Scientist: The target is a chemotaxis phosphatase CheX-like domain-containing protein from Bacteriovoracales.

Target sequence: MGMVERITKSHFSVLAFSGDIDLDCVKSLSMIFDAILEDEKDKLIILDFKSVEFVSPKIYNEIFRLFKSAEDKSILIYTINARSKLIRELKSDYADERFNFTDSISKRLQELNLKKKRIELDVNFVNPFIQAAIDTFGVQANLKVLPGKVSKAKDFESYEIGLIGSIDVQNEQFNGRLLICFPDIVFINIYNQIFGEDYTELNEDVKDAIAEFTNITLGQAKATLNQNRGIVIDRAIPSVLLRENFSEIELGKYESLMIPLATKLGSFYIYILLGANE

Starting minibinder: MTREEKLAKLEEVIEQYEADHGATIDDYWDAKESGMPVAEFKKQYPNAFDDDEDEDDVLDIFIFLKLILQKLQ

Predicted complex (target, then binder):
């Protein structure tokens, strides 16, 4: 069932569509167009197709007649936020050009929105994870842990990373992952210092420990985010990734940040990976 | 309509929208590109958003209007 709503501005209207654009939707649109043409205030009509799933071919003649009636009064019409699949379907019917889709403009706008979202990830979001890692590894291993400068994440080989504790993070605004990343020898040395062992290679005890410490670190960061910003992070089970599994993380699909953490036993790294919601 | 007529009409729409919101299209564009928080933008431009407006929708409309204007030029 398709719906359309007029959002009136001083010299233009935004028409927000949802669902299927069918004959009943176009009847509602016709009433809106009649009102626009009668009051003679609008110079521009923006059709917002963000929530449009389908356009019935049965409505092309009527909707194009409405567009023509506005254009005859010198009203500009543009369509925004249409999904690529919908544009391709309209193109297959030779109907796409009449909508004046702004696909390249919509893509540019989406890129700007993602950039803004990344920059809004400020010190208050990142610091709880840094502090939780300091508290978890610094206290338990009796190590001084010094955070370095936040930077764009490089590939794992650049830092000789061989062992990753990974947690998926989701809330209303984004999908993401947190990675606590170690060179093998660095985590082995930290493990040995905590548990009084002399391991020189990865083993099952060491691999199990990274999952446990990742879970502890997230729990502390989650509590701080809940208290400081009211951010609710769903419980997630950490996973352990080894070098043969690193291809499962497609760094290029994310906006990514890396925080190095230096100790006398070596450095380890927190990656924060942010994806757009689908 | 000629390209010049479309451009003039779009400029008139932009001018009125700027007047309604007490900020220029370039002010919104610069804020969007720099990732300025909405709260900081509202301090600099206290009339930028009515109480019942979605601030992101207002910003997106400004950016859309600027991009259309650039396309017609």
């Amino acid at each position: 069932m398709g719906m359309v709503e007029r959002i009136t501005k001083s010299h233009f209207s935004v028409l927000a569509f949802s669902g299927d654009i069918d004959l009943d939707c176009v009847k509602s649109l016709s009433m809106i167009f009649d009102a626009i043409l009668e009051d003679e205030k609008d110079k521009l009509i923006i059709l917002d197709f963000k929530s449009v799933e389908f356009v019935s071919p049965k409505i092309y003649n009527e909707i194009f007649r409405l567009f023509k009636s506005a254009e005859d009064k010198s009203i500009l019409i543009y369509t925004i936020n249409a999904r690529s699949k919908l544009i391709r379907e309209l193109k297959s019917d030779y109907a796409d050009e009449r909508f004046n889709f702004t696909d390249s403009i919509s893509k540019r706008l989406q890129e700007l929105n993602l950039k803004k979202k990344r920059i809004e990830l400020d010190v208050n979001f990142v610091n709880p994870f840094i502090q939780a890692a300091i508290d978890t590894f610094g206290v338990q291993a009796n190590l001084k842990v010094l955070p370095g400068k936040v930077s764009k994440a490089k590939d794992f080989e650049s830092y000789e990373i061989g062992l990753i504790g990974s947690i998926d993070v989701q809330n209303e605004q984004f999908n993401g992952r947190l990675l606590i990343c170690f060179p093998d020898i660095v985590f082995i040395n930290i493990y040995n210092q905590i548990f009084g062992e002399d391991y020189t290679e990865l083993n099952e005890d060491v691999k199990d420990a990274i999952a446990e410490f990742t879970n502890i670190t997230l729990g502390q960061a989650k509590a701080t985010l809940n208290q400081n910003r009211g951010i609710v992070i769903d419980r997630a089970i950490p996973s352990v990734l080894l070098r043969e599994n690193f291809s499962e993380i497609e760094l290029g699909k994310y906006e990514s940040l890396m925080i190095p953490l230096a100790t006398k036993l070596g450095s380890f790294y927190i990656y924060i990976l942010l994806g757009a919601n689908e | 309509m000629t390209r010049e007529e479309k451009l003039a009409k779009l400029e008139e729409v932009i001018e009125q929208y700027e007047a309604d919101h007490g900020a220029t299209i370039d002010d919104y564009w610069d804020a969007k590109e720099s990732g300025m928080p909405v709260a900081e933008f509202k301090k600099q431009y206290p009339n930028a958003f009515d109480d019942d407006e979605d601030e992101d929708d207002v910003l997106d409309i400004f950016i859309f209007l600027k991009l259309i204007l650039q396309k017609l030029q």

Colleague: All structures and outcomes here are computed, so each verdict reflects a predicted interface rather than a measured affinity.

Scientist: The first round changes the binder's helix 1: V to L at position 13 and Q to E at position 16. What happens?

Colleague: Predicted affinity falls. In the parent, the best design so far, V13 sits against target F12, K43 and L44, and Q16 against target H11. Leucine may crowd that spot, or the new charge may fit poorly, but the variant has no reliable placement to show which.

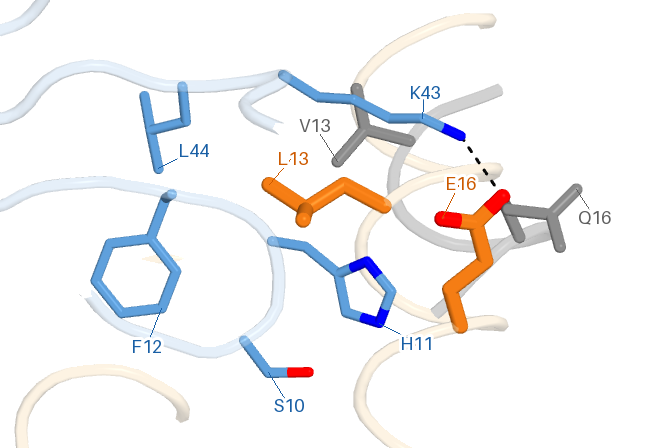
V to L at position 13 and Q to E at position 16, with old side chains gray, new ones orange, and target residues, including H11, F12 and L44, blue. In every panel, a dashed line is a polar contact in that particular model; only those that persist from model to model count as bonds in the text.

Scientist: What about E to R at position 33, in helix 2, with D to T at position 56, in helix 4?

Colleague: That is predicted to destabilize the complex severely. The parent's E33 forms a salt bridge with target R108, and its D56 another with target K116. Reversing one charge and removing the other probably spoils the match to this basic patch.

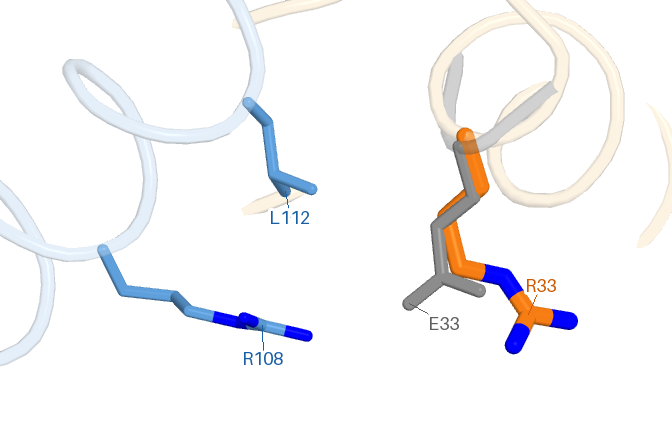
E to R at position 33, overlaid on the parent's pose beside target R108 and L112.

Scientist: And E to D at position 12 with Q to M at position 16?

Colleague: The variant is inferior by the score. These helix 1 residues lie against target K43 and H11, respectively. Aspartate keeps the charge but shortens the reach, while methionine gives up a polar amide. Either could matter.

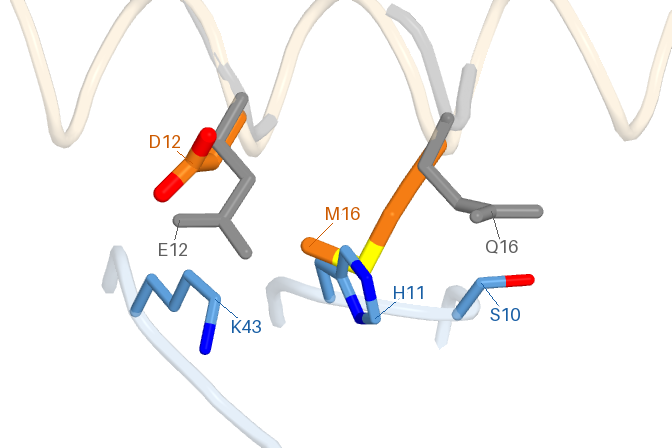
E to D at position 12 and Q to M at position 16, overlaid on the parent's pose near target H11 and K43.

Scientist: In helix 4, how do D to V at position 60 and F to H at position 64 fare?

Colleague: They are expected to hurt. Binder D60 rests on target L109, while F64 nestles among target I46, Y78, I80, T102 and I105. That largely hydrophobic pocket plausibly prefers phenylalanine to the more polar histidine, though valine may share the blame.

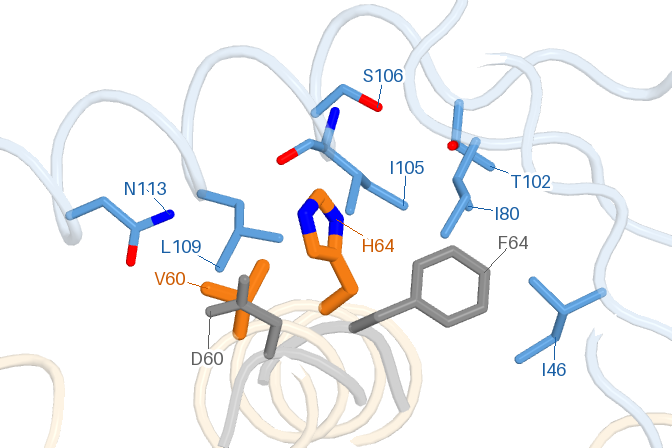
D to V at position 60 and F to H at position 64, overlaid on the parent's pose with target I46, I80, I105 and L109.

Scientist: What comes of E to M at position 12 and V to A at position 13?

Colleague: Predicted affinity falls sharply. Methionine removes a negative charge beside target K43, and alanine offers less surface to target F12 and L44. Both could loosen helix 1's hold, although the variant's position is too uncertain to confirm it.

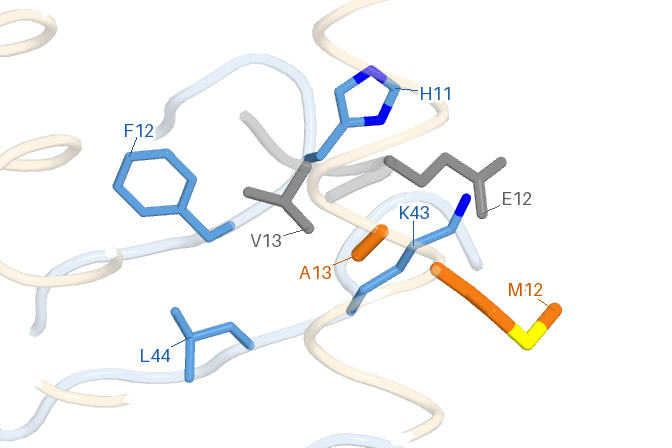
E to M at position 12 and V to A at position 13, with target F12, K43 and L44.

Scientist: And E to Y at position 12 with Q to L at position 16?

Colleague: The modelled interface deteriorates badly. Two polar side chains beside target K43 and H11 become more hydrophobic. This edge may prefer polar partners, but neither change is tested alone.

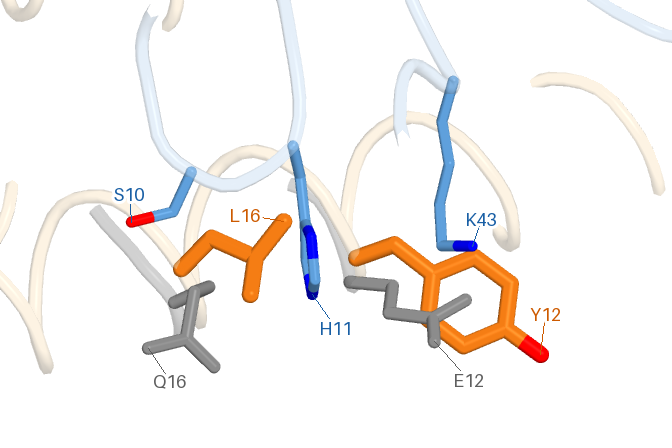
E to Y at position 12 and Q to L at position 16, overlaid on the parent's pose near target H11 and K43.

Scientist: How about K to P at position 6 and E to Q at position 33?

Colleague: The pair is expected to hurt greatly. Binder K6 leans on target L76, and proline could disrupt helix 1 there. Glutamine might preserve E33's backbone hydrogen bond to target K115, but cannot form its salt bridge with R108.

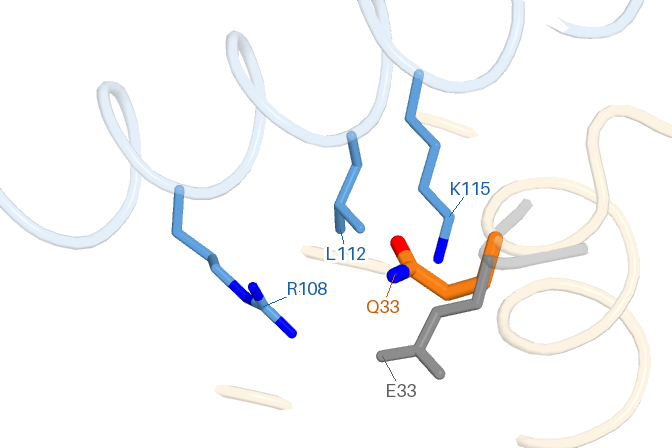
E to Q at position 33, overlaid on the parent's pose with target R108, L112 and K115.

Scientist: What follows from K to F at position 9 and L to K at position 67?

Colleague: The result is far inferior by the score. The binder's K9 touches target K43, S74 and L76 and hydrogen bonds to the S74 backbone, which a phenylalanine side chain cannot do. Binder L67, in helix 4, lies against target I105 and R108, where lysine would bring positive charge beside a hydrophobic residue and another cation.

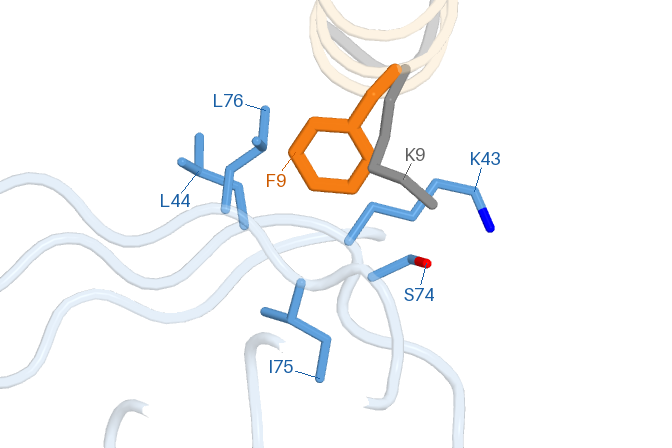
K to F at position 9, overlaid on the parent's pose near target K43, S74 and L76.

Scientist: And L to D at position 59 with I to M at position 61?

Colleague: That is predicted to destabilize the complex. Binder L59 has no consistent target partner, so contacts cannot explain its part, though aspartate might weaken helix 4. Binder I61 meets target F12, where flexible methionine may fit less snugly. The starting design remains the parent.

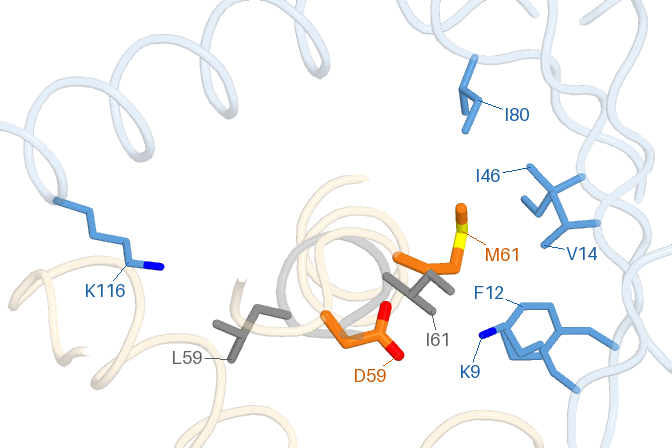
L to D at position 59 and I to M at position 61, with target F12, V14 and I46.

Scientist: What about K to M at position 32 and I to L at position 68?

Colleague: Predicted affinity rises sharply, and both changes carry forward. In helix 2, K32's hydrogen bond to target N113 gives way to M32 packing against target L112 and K116, while binder D60 gains a hydrogen bond to N113. Binder L68 keeps isoleucine's partners, target Y78 and I105. An uncharged chain may suit the basic patch better, but leucine's shape could contribute too.

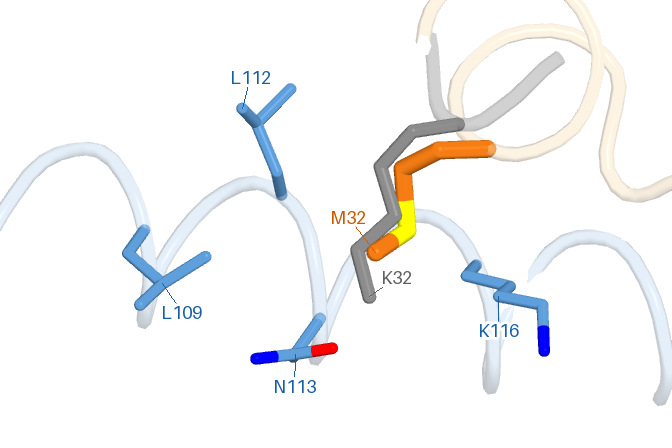
K to M at position 32, with target L112, N113 and K116.

Scientist: On that parent, how do E to Q at position 12 and F to H at position 64 fare?

Colleague: The modelled interface deteriorates greatly. Binder Q12 still touches target K43 but loses the salt bridge. H64 retains target I80 and I105 and reaches L109, but leaves I46 and Y78. The binder shifts: its D60 hydrogen bond moves from target N113 to N81, and its L68 loses target I105. Both rounds with histidine here lose ground, suggesting a poor match to the pocket.

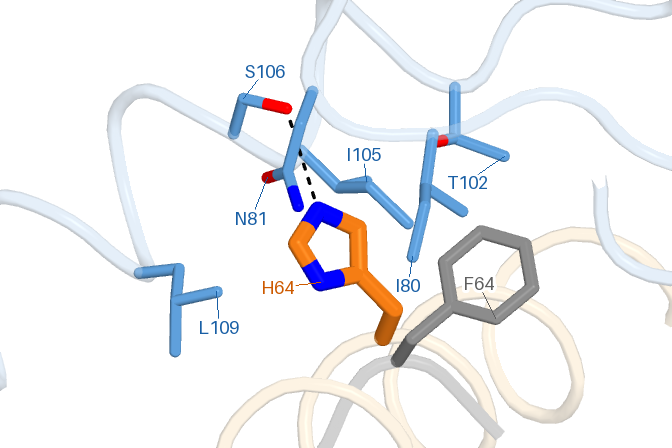
F to H at position 64, with the parent overlaid on the new pose near target I80, I105 and L109.

Scientist: And F to L at position 64 with L to A at position 68?

Colleague: Predicted affinity falls steeply. Together, the parent's F64 and L68 cover target I46, Y78, I80 and I105. Both replacements are nonpolar but smaller, so filling the space probably matters as well as hydrophobicity.

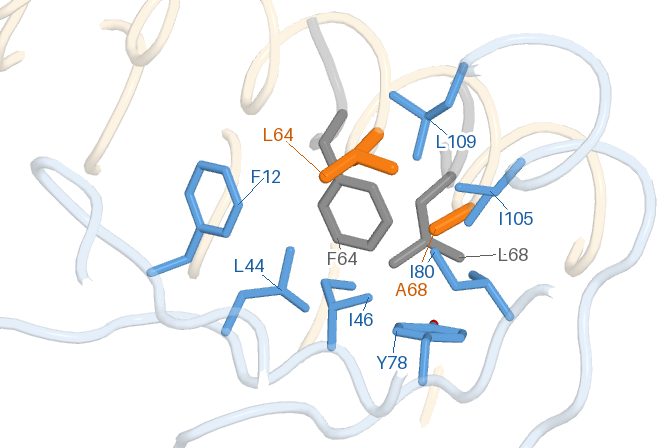
F to L at position 64 and L to A at position 68, with target I46, Y78, I80 and I105.

Scientist: What happens with M to S at position 1 and K to I at position 6?

Colleague: They are expected to hurt badly. M1, in the binder's opening loop, rests on target S74 and L76, and K6 also touches L76. Small serine and branched isoleucine may lack the reach of those long chains, though no dependable pose shows this.

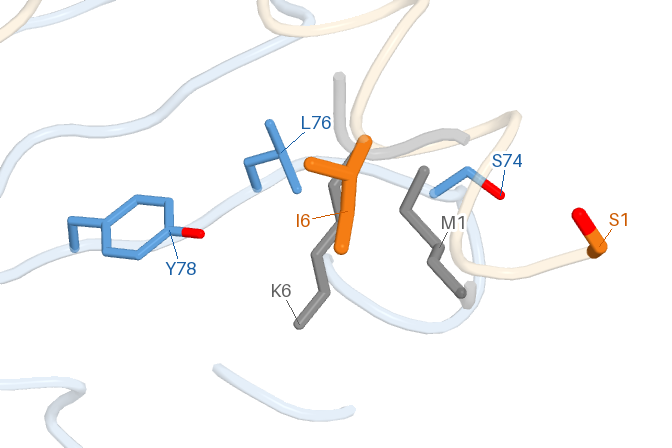
M to S at position 1 and K to I at position 6, overlaid on the parent's pose near target S74 and L76.

Scientist: How about Y to L at position 17 and I to A at position 63?

Colleague: Predicted affinity is essentially unchanged, so the parent stays. In helix 1, L17 keeps target F12 but loses target K9, while A63 in helix 4 only grazes isoleucine's partner, target L109, and nearby L112. Binder M32 also loses target K116. In possible compensation, binder D50 and D56 gain salt bridges with target K9 and K116, respectively, and binder I61 reaches target I46.

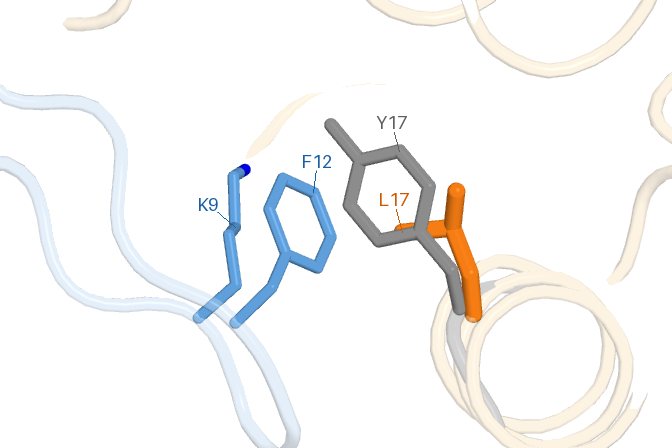
Y to L at position 17, with target K9 and F12.

Scientist: And K to I at position 9 with Y to A at position 17?

Colleague: The modelled interface improves, making this the new parent. Binder I9 trades lysine's hydrogen bond to target S74 for packing against K43 and L76. A17 merely brushes target F12 and leaves target K9, which pairs with binder D50, while binder I61 again reaches target I46. That salt bridge appears with both smaller replacements for Y17, so removing the ring may make room for it.

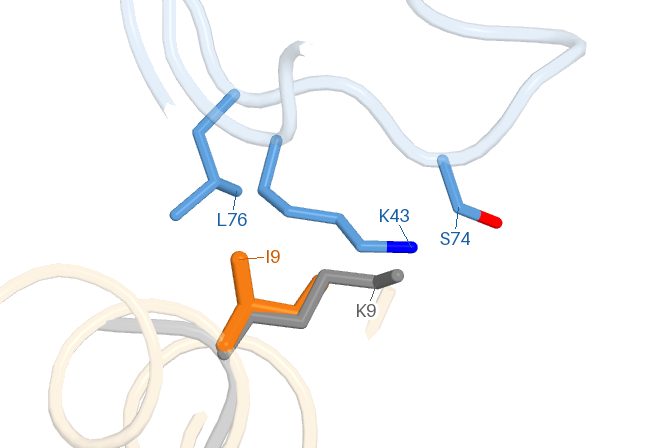
K to I at position 9, with the parent overlaid on the new pose near target K43, S74 and L76.

Scientist: What about D to Y at position 57 and Q to L at position 70, both in helix 4?

Colleague: They are predicted to stabilize the complex, and both are kept. D57's salt bridge with target K50 is replaced by Y57 lying against target I7, V14 and D48 and hydrogen bonding to D48. Tyrosine's ring and hydroxyl seem suited to this mixed surface. Position 70 has no lasting contact before or after, though it could act indirectly. Binder L67 gains target L109 and binder K71 gains I105, while binder M32 and I61 lose touch with target N113 and I46, respectively.

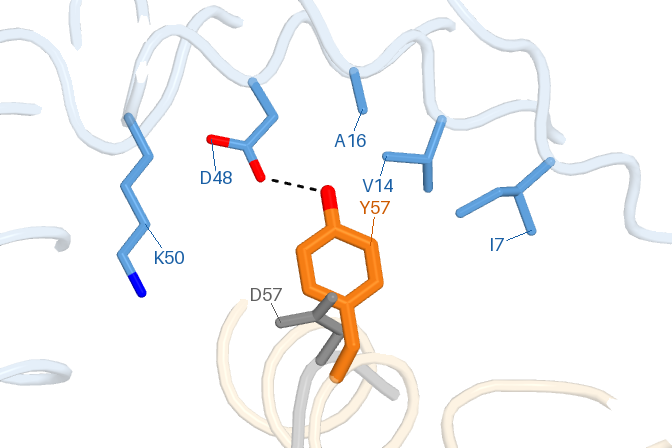
D to Y at position 57, with target I7, V14, D48 and K50.

Scientist: Which design is best overall?

Colleague: This last one, far superior to the start by the score and with a confidently predicted interface. It carries I9, A17, M32, Y57, L68 and L70.

Final sequence: MTREEKLAILEEVIEQAEADHGATIDDYWDAMESGMPVAEFKKQYPNAFDDDEDEDYVLDIFIFLKLLLLKLQ

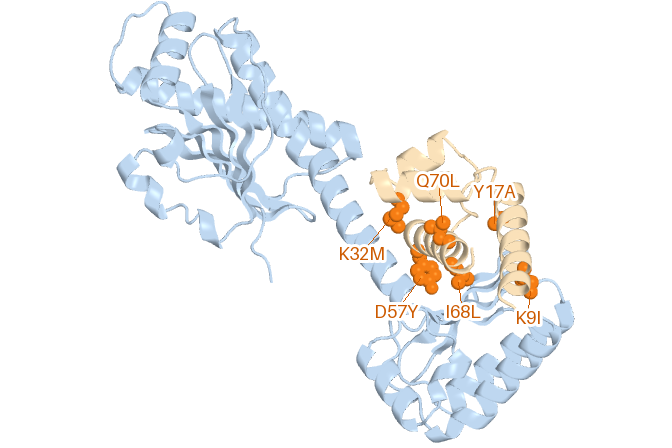
The whole final complex, with the target pale blue, the binder pale orange, and side chains that differ from the start as orange spheres.

Scientist: What does this target want from a binder?

Colleague: The predictions favor a substantial hydrophobic face on helix 4: F64 and L68 over target I46, Y78, I80 and I105, L67 beside target I105 and L109, and Y57 offering both a ring and a hydrogen bond near target D48. On helix 1, they favor aliphatic I9 and V13 around target K43, with polar E12 and Q16 retained and room for a small residue at 17. M32 suits target L112, while the acidic loop residues D50 and E53 pair with target K9.

Because changes come in pairs, each preference is an inference. With that caution, the predictions argue against shrinking 64 and 68 together, putting histidine at 64 or lysine at 67, shortening the chains at 1 and 6, and removing the negative charges at 12, 33 and 56.